Editing a minibinder against a Nautiliaceae thioredoxin

The target, thioredoxin from Nautiliaceae: MKYILTFILIIFIAGCSKNTKPAENHQNIETNQSQQKKPQKENDIIKITFDNFTLKFKENKLIYPKTKTVILFDNNSSYSKAQELVLKKLNVKYYKTDSAYLEKYFNIQYYPTIIVLDKNKTVKYENFTPYEILKAEGF

The starting binder, 65 residues long: MSIKVVYLDDGEMPVAVLENGIVLYRSDDLDSAIRFARILAKYRGEDAFIVYDEDGNETIRYLNQ

Structure prediction before any mutation:
């Protein structure tokens, strides 16, 4: 267990630096990022796009998607890769992210973490979750 | 018993399932956490797990019940 905790802490630090990836906030700023300058907006809706999916937030609160949504927080560790293989084996539609905004919003402390948004409820699976448990949970 | 359902102060997801002190699952309702804990216990080959209510009262849940 001590090694796992140490790896998690190191991965957390590395996950914080993932915001330098070109596909995230920095490289996609030409339009959707510039709204930071002044929140004119009409309802202060924040849009976070990842893996061709978008979550919306109003007044820093999630606007729940209308359909069950599975989000994998992935820091490219071996455990995160293993979790992704389990989701693929389950044939589950999921979206990957390491977005700092989403990590703060969902209080992501471990990798991998699976967030499930369903029926206006959020559940969080922290650390690696085996295939059989996710299958029994209805994945 | 290594599997426990507890209330932790974590805002919108106050119910957690722990295994040997490590959080594996969080939700906003107790029934979902109990369901997960039962599945986890079955997967681990355990015959019971512990549920702590919001006041900290302990109840033992057996898988055969």
């Amino acid at each position: 267990m001590k090694y796992i905790l140490t790896f998690i802490l190191i991965i957390f630090i590395a996950g914080c630096s993932k915001n330098t990836k070109p596909a995230e906030n920095h490289q996609n700023i030409e339009t959707n990022q510039s709204q930071q300058k002044k929140p004119q907006k009409e309802n202060d809706i924040i849009k976070i796009t990842f893996d061709n999916f978008t979550l919306k937030f109003k007044e820093n609160k999630l606007i729940y998607p209308k359909t069950k949504t599975v989000i994998l927080f992935d820091n490219n560790s071996s455990y995160s890769k293993a979790q992704e293989l389990v989701l693929k084996k389950l044939n589950v539609k999921y979206y990957k992210t390491d977005s700092a905004y989403l990590e703060k919003y969902f209080n992501i402390q471990y990798y991998p973490t699976i967030i499930v948004l369903d029926k206006n409820k959020t559940v969080k699976y922290e650390n690696f979750t085996p295939y059989e448990i996710l299958k029994a949970e209805g994945f | 018993m290594s599997i426990k359902v507890v209330y932790l102060d974590d805002g919108e997801m106050p119910v957690a399932v722990l295994e040997n002190g490590i959080v594996l699952y969080r939700s906003d309702d107790l029934d979902s956490a109990i369901r997960f804990a039962r599945i986890l216990a079955k997967y681990r080959g355990e015959d019971a797990f512990i549920v702590y209510d919001e006041d900290g009262n302990e109840t033992i849940r057996y898988l055969n019940q």

The site centres on a target strand, Lys121 to Glu126, and a helix bearing Glu132, Ile133, Ala136 and Glu137, with loop residues such as Asn127 and Pro130 between them. The binder pairs its third strand with that strand and rests its first helix against that helix. All structures and changes in binding here are computed, not measured.

1. What does E12P do in a loop of the binder? Predicted affinity is essentially unchanged, and the edit is not kept. Glu12 only grazes the target's Lys61, and proline makes no lasting contact. Apparently neither the charge nor the flexibility of this position matters much.

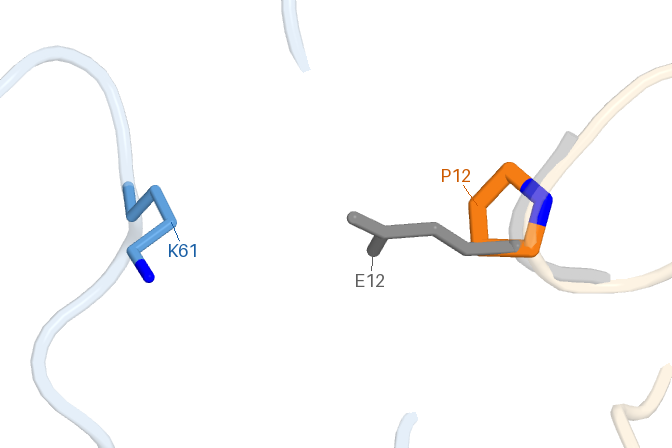
E12P near the target's Lys61, with the old side chain gray, the new one orange and target residues blue. These views use one predicted model apiece and draw its polar contacts as dashes; some don't hold up in repeat predictions, and the text doesn't count them.

2. How does S27W fare on the binder's third strand? The candidate is far inferior by the score. Ser27 lightly touches the target's Thr122 and Val123, whereas with tryptophan no reliable binding arrangement emerges. A position can make little contact and still have little room, which is probably the case here.

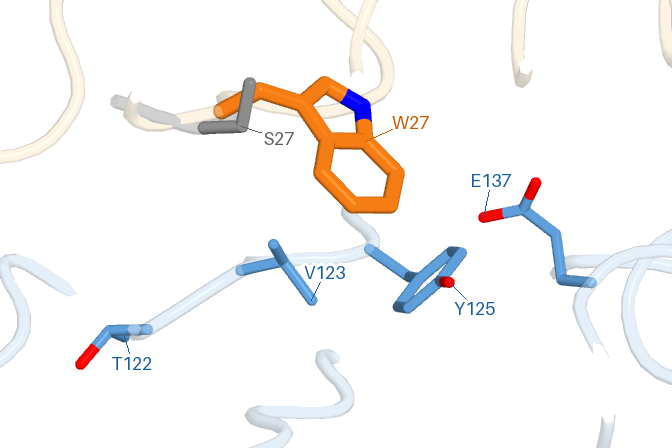
S27W, laid onto the earlier design's pose, with the target's Thr122, Val123, Tyr125 and Glu137.

3. What follows from Y25N, on the same strand? Predicted affinity decreases sharply. Tyr25 lies against the target's Val123 and Tyr125; asparagine trades that packing for a hydrogen bond to the backbone of Lys124. The binder's Asp28 gains a bond to the target's Thr122 backbone, while its Val23 loses one to Asn127. New hydrogen bonds seem poor compensation for a well-seated ring.

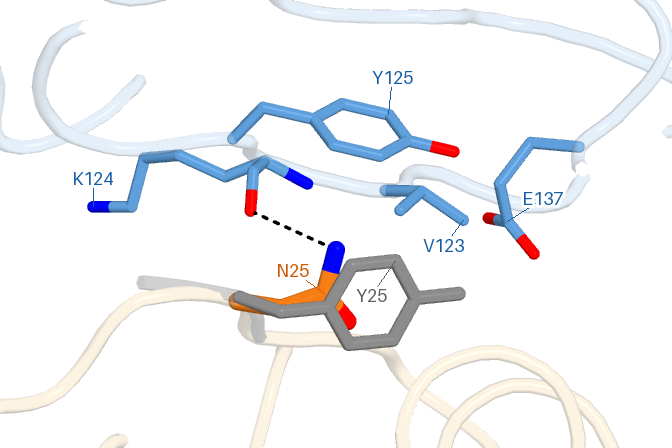
Y25N with the target's Val123, Lys124, Tyr125 and Glu137.

4. And R35K, in the binder's first helix? It scores about level with the best design so far, which stays in place. Arg35 forms a salt bridge with the target's Glu137, while lysine keeps the charge but merely brushes Ala136 and Glu137. That bridge therefore seems to contribute little.

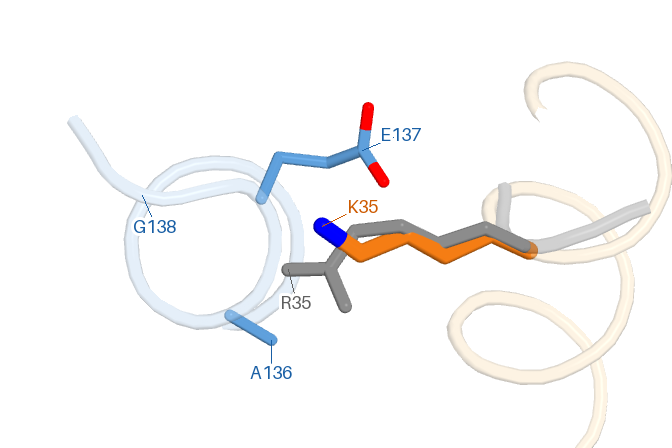
R35K with the target's Ala136, Glu137 and Gly138.

5. What comes of pairing L24I on the strand with Y43L on the helix? The result is a much poorer predicted binder. Ile24 keeps the backbone hydrogen bond to the target's Glu126. Leu43 retains tyrosine's contacts with the target's Glu132 and Ile133 but misses Pro130. Nearby, the binder's Leu40 now meets Ile133, and its Ile39 leaves both Ile133 and Glu137. This repacking may be the cost, though neither edit can be singled out.

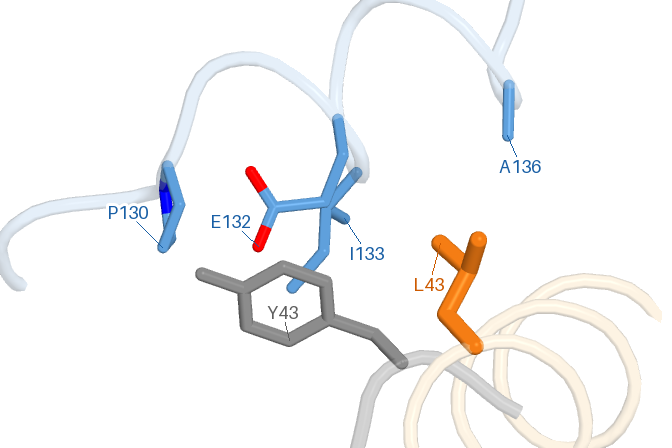
Y43L with the target's Pro130, Glu132, Ile133 and Ala136.

6. What about two loop tyrosines, D10Y and M13Y? Predicted affinity decreases. Asp10 skims the target's Asn107, and Tyr10 does the same while also grazing Gln109. Tyr13 rests on the target's Thr122 and Lys124, just as methionine does. The larger rings add little contact, but the contacts explain neither the decline nor which edit causes it.

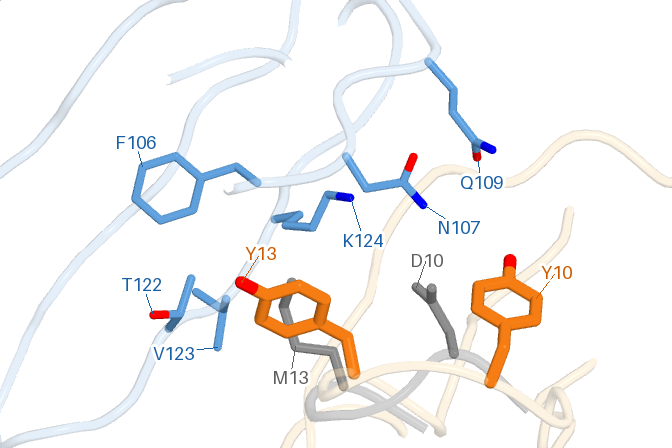
M13Y and D10Y with the target's Phe106, Asn107, Gln109, Thr122, Val123 and Lys124.

7. Does combining E12D with Y43F change the picture? The score hardly moves, and neither edit is carried forward. Asp12 gives up glutamate's faint contact with the target's Lys61. Phe43 lies on the target's Glu132 and Ile133 without reaching Pro130. Tyrosine's hydroxyl and its Pro130 contact thus look dispensable, so losing that contact is unlikely to explain candidate 5.

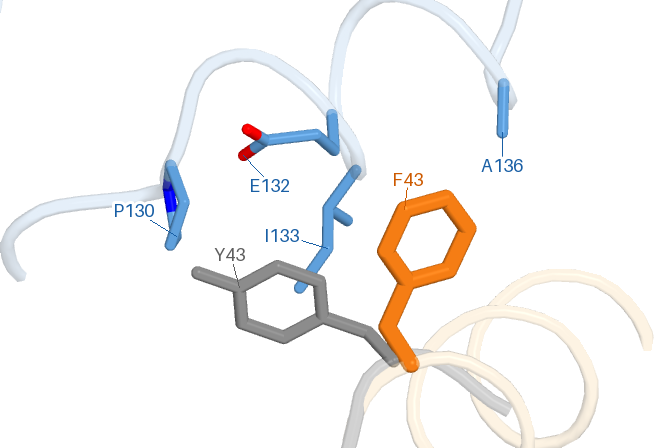
Y43F with the target's Pro130, Glu132, Ile133 and Ala136.

8. Where do V23A and Y43S leave the binder? This candidate is inferior by the score. Val23 makes a backbone hydrogen bond to the target's Asn127, whereas alanine only skirts Glu126 and Asn127. Of tyrosine's three target partners, Ser43 keeps just Ile133. Either loss could matter. The pattern fits a preference for a ring at 43, but every edit there comes with a second one.

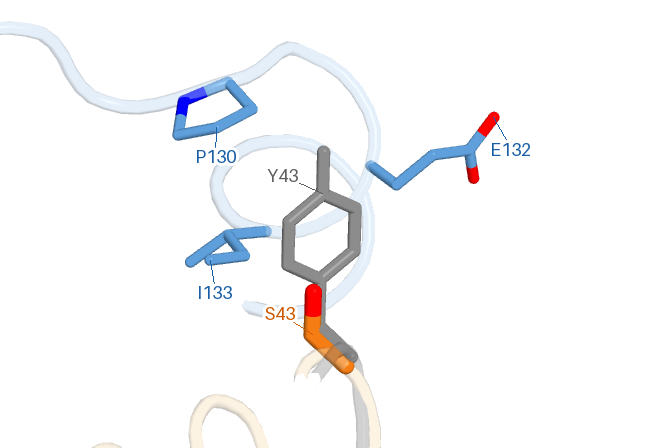
Y43S with the target's Pro130, Glu132 and Ile133.

9. What is the effect of F36A, in the binder's first helix? Predicted affinity falls steeply. Phe36 touches the target's Tyr125, Ile133 and Glu137, spanning its strand and helix, and with alanine the complex cannot be modelled with confidence. A methyl group presumably leaves empty the space where the ring ties both halves of the site together.

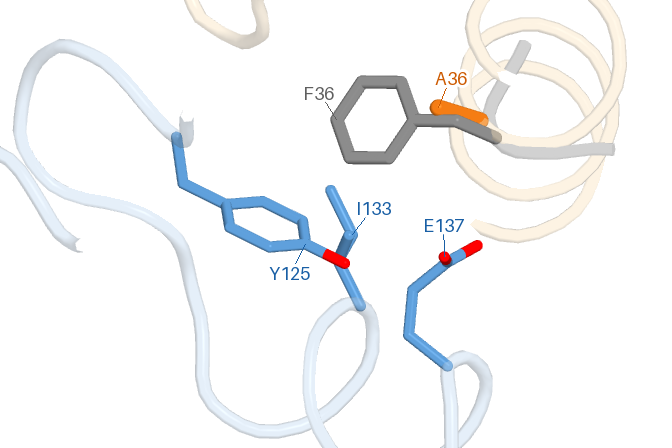
F36A with the target's Tyr125, Ile133 and Glu137.

10. How do Y25W and R35L perform together? They make a far poorer predicted binder. Tyr25 packs against the target's Val123 and Tyr125, and Arg35 pairs with Glu137; the variant has no dependable placement. Since candidate 4 loses that salt bridge harmlessly, an oversized tryptophan is the likelier cause, although leucine also removes a charge and cannot be cleared.

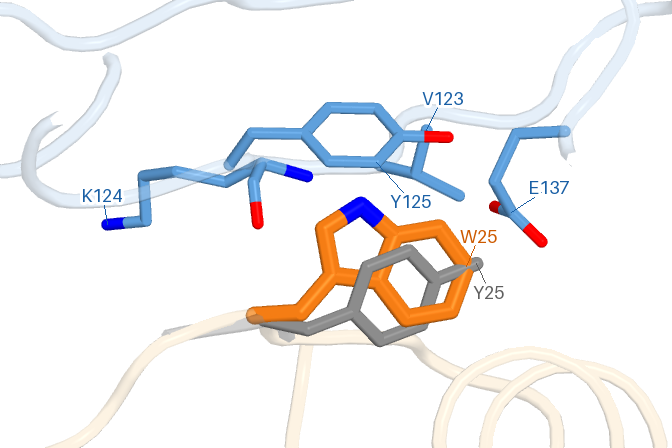
Y25W, laid onto the earlier design's pose, with the target's Val123, Lys124, Tyr125 and Glu137.

11. What happens with R26F on the strand and D28T in the loop just beyond? By the score, the pair is greatly inferior. Arg26 bonds backbone to backbone with the target's Lys124, lies along its side chain and forms a salt bridge with Glu126, while Asp28 forms another with Lys121. Neither replacement can make a salt bridge, and the variant's position on the target is uncertain. This candidate alone cannot separate the two edits.

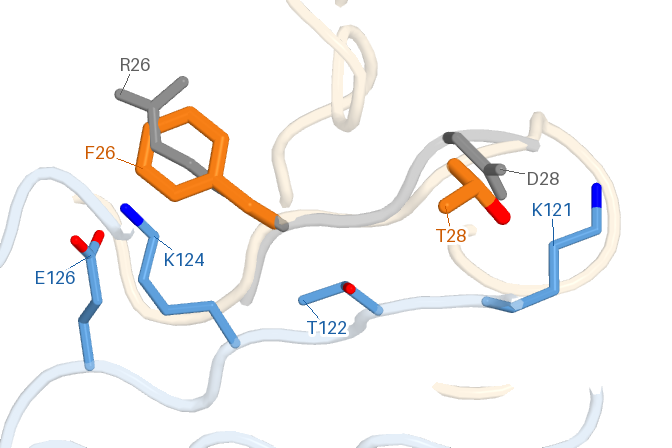
R26F and D28T, laid onto the earlier design's pose, with the target's Lys121, Thr122, Lys124 and Glu126.

12. What does R26Y do by itself? Predicted affinity holds roughly steady, and the edit is not adopted. Tyrosine keeps the backbone bond to the target's Lys124 and lies against Lys124 and Glu126. The salt bridge goes, as does the bond from the binder's Val23 to Asn127, but so does the positive charge beside Lys124, and these effects may cancel. Tolerance of a ring here turns suspicion toward D28T in candidate 11.

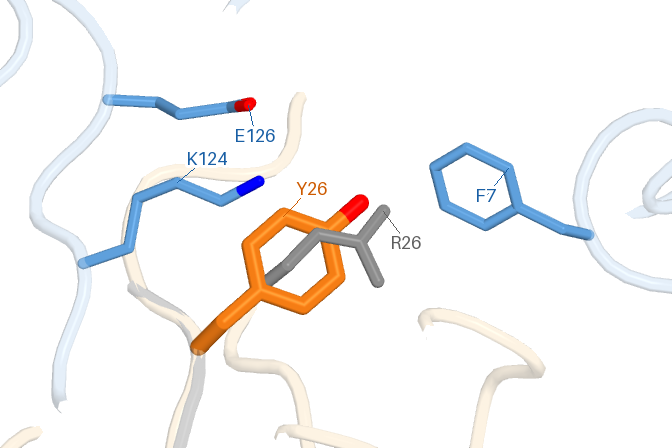
R26Y, with the old binder laid onto the new pose, beside the target's Phe7, Lys124 and Glu126.

13. How does the binder respond to L24M with I39V? It is neither a better nor a poorer predicted binder to any real degree, so both edits are set aside. Met24 preserves the bond to the target's Glu126, as suits a contact made through the backbone. In the helix, Val39 loses isoleucine's contact with the target's Glu137 but holds Ile133 and Ala136, which appears to be enough.

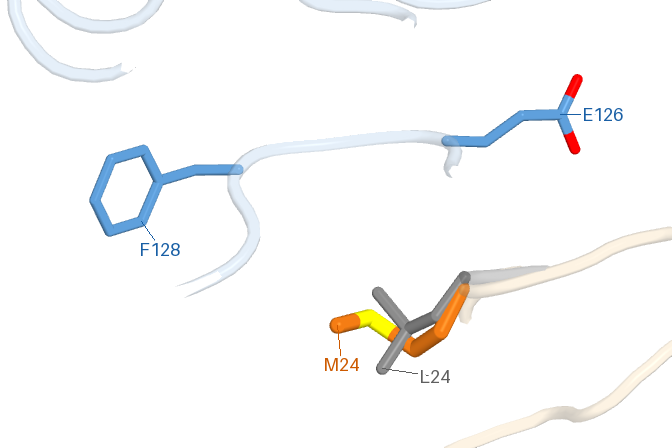
L24M, with the old binder laid onto the new pose, beside the target's Glu126 and Phe128.

14. And I39M, at that same helix position? A large decrease in predicted affinity follows. Of isoleucine's target partners, Ile133, Ala136 and Glu137, methionine keeps only Ala136. Valine also lacks the Glu137 contact, so Ile133 looks like the important loss, echoing candidate 5. A compact, branched side chain seems to fit this nonpolar patch better than a long, flexible one.

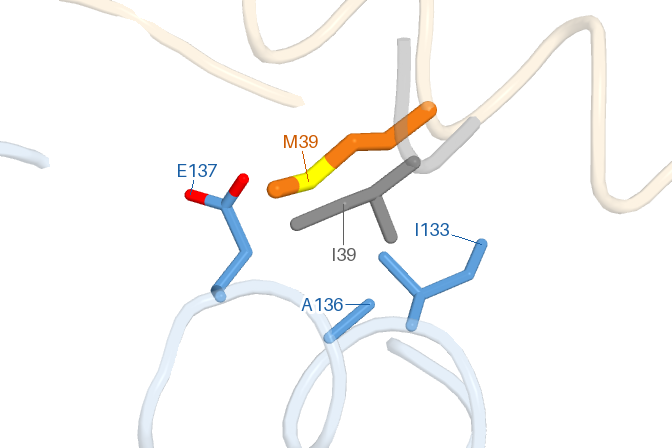
I39M with the target's Ile133, Ala136 and Glu137.

15. What does D28R bring to the loop after the third strand? The candidate is markedly inferior by the score. Asp28 forms a salt bridge with the target's Lys121, while arginine finds no stable partner. The reversal probably turns attraction into repulsion. Together with candidate 11, it suggests that an acidic group is valuable near this lysine.

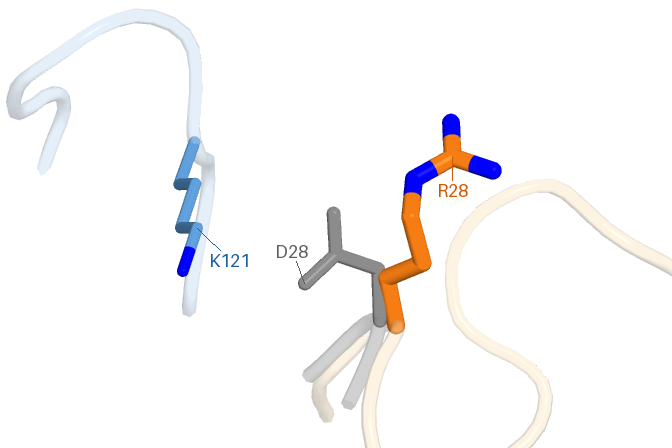
D28R with the target's Lys121.

16. What is the result of R26Q on the binder's strand? Predicted affinity increases, and this becomes the best design so far. Glutamine keeps the backbone bond to the target's Lys124 and rests against Lys124 and Glu126. Arginine's salt bridge to Glu126 is gone, along with its like charge beside Lys124. Relief of that repulsion may help, but tyrosine relieves it too, without a gain. Glutamine's slimmer shape may matter, and unlike tyrosine it spares the bond from the binder's Val23 to Asn127.

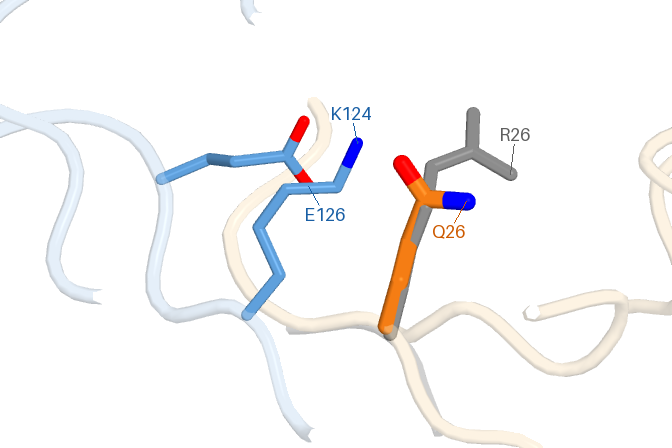
R26Q with the target's Lys124 and Glu126.

17. With Gln26 in place, what does F36P do in the helix? It gives a much poorer predicted binder. No trustworthy complex emerges once phenylalanine's ring is removed from the target's Tyr125, Ile133 and Glu137. Proline lacks a backbone amide hydrogen and may distort the helix, but the alanine result suggests that losing the ring is damaging enough.

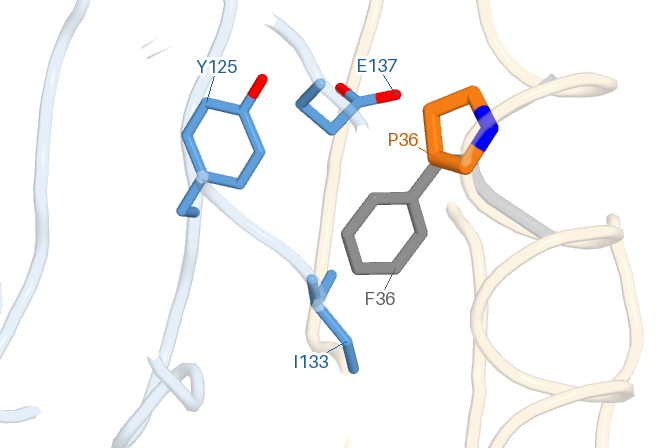
F36P, laid onto the earlier design's pose, with the target's Tyr125, Ile133 and Glu137.

18. How do M13L in the loop and S27A on the strand fare in the Gln26 design? The pair is superior by the score, and both edits are kept. Met13 here touches the target's Thr122, Val123 and Lys124, while leucine touches just Thr122 and Lys124. Ala27, like serine, lightly meets Thr122 and Val123. The contacts do not account for the gain. Leucine may sit more neatly, or alanine may suit a cramped spot beside valine, but neither edit is tested alone.

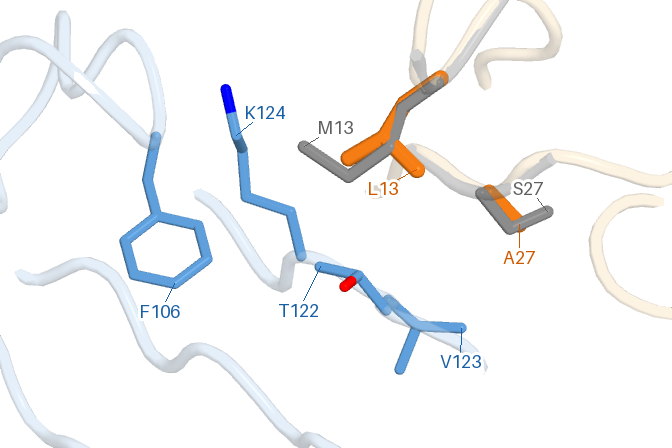
M13L and S27A with the target's Phe106, Thr122, Val123 and Lys124.

The best design overall carries M13L, R26Q and S27A. It is a far better predicted binder than the start, and its interface is modelled with confidence.

Its sequence: MSIKVVYLDDGELPVAVLENGIVLYQADDLDSAIRFARILAKYRGEDAFIVYDEDGNETIRYLNQ

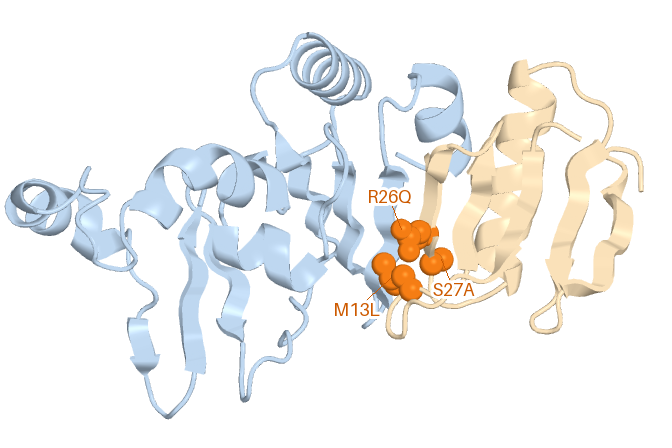
The whole final complex, with the target pale blue, the binder pale orange and side chains that differ from the start as orange spheres.

What, then, does this target want from a binder? The predictions favor a strand paired through the backbones of binder positions 24 and 26 with the target's Glu126 and Lys124, supported by close packing. That packing calls for tyrosine at 25 against the target's Val123 and Tyr125, phenylalanine at 36 between its strand and helix, and isoleucine or valine at 39 on its Ile133 and Ala136. An aromatic ring at 43 also appears preferred, on less direct evidence.

Around this core, the predictions favor neutral, polar glutamine at 26, a small residue at 27 together with leucine at 13, and an acid near the target's Lys121. The binder's Asp28 supplies that salt bridge at the start, and its neighbour Asp29 does so in the final model. Position 12 is forgiving, and 35 accepts either arginine or lysine. The changes to avoid are removing the ring at 25 or 36, adding bulk at 27 and probably at 25, placing methionine at 39, and putting a positive charge at 28.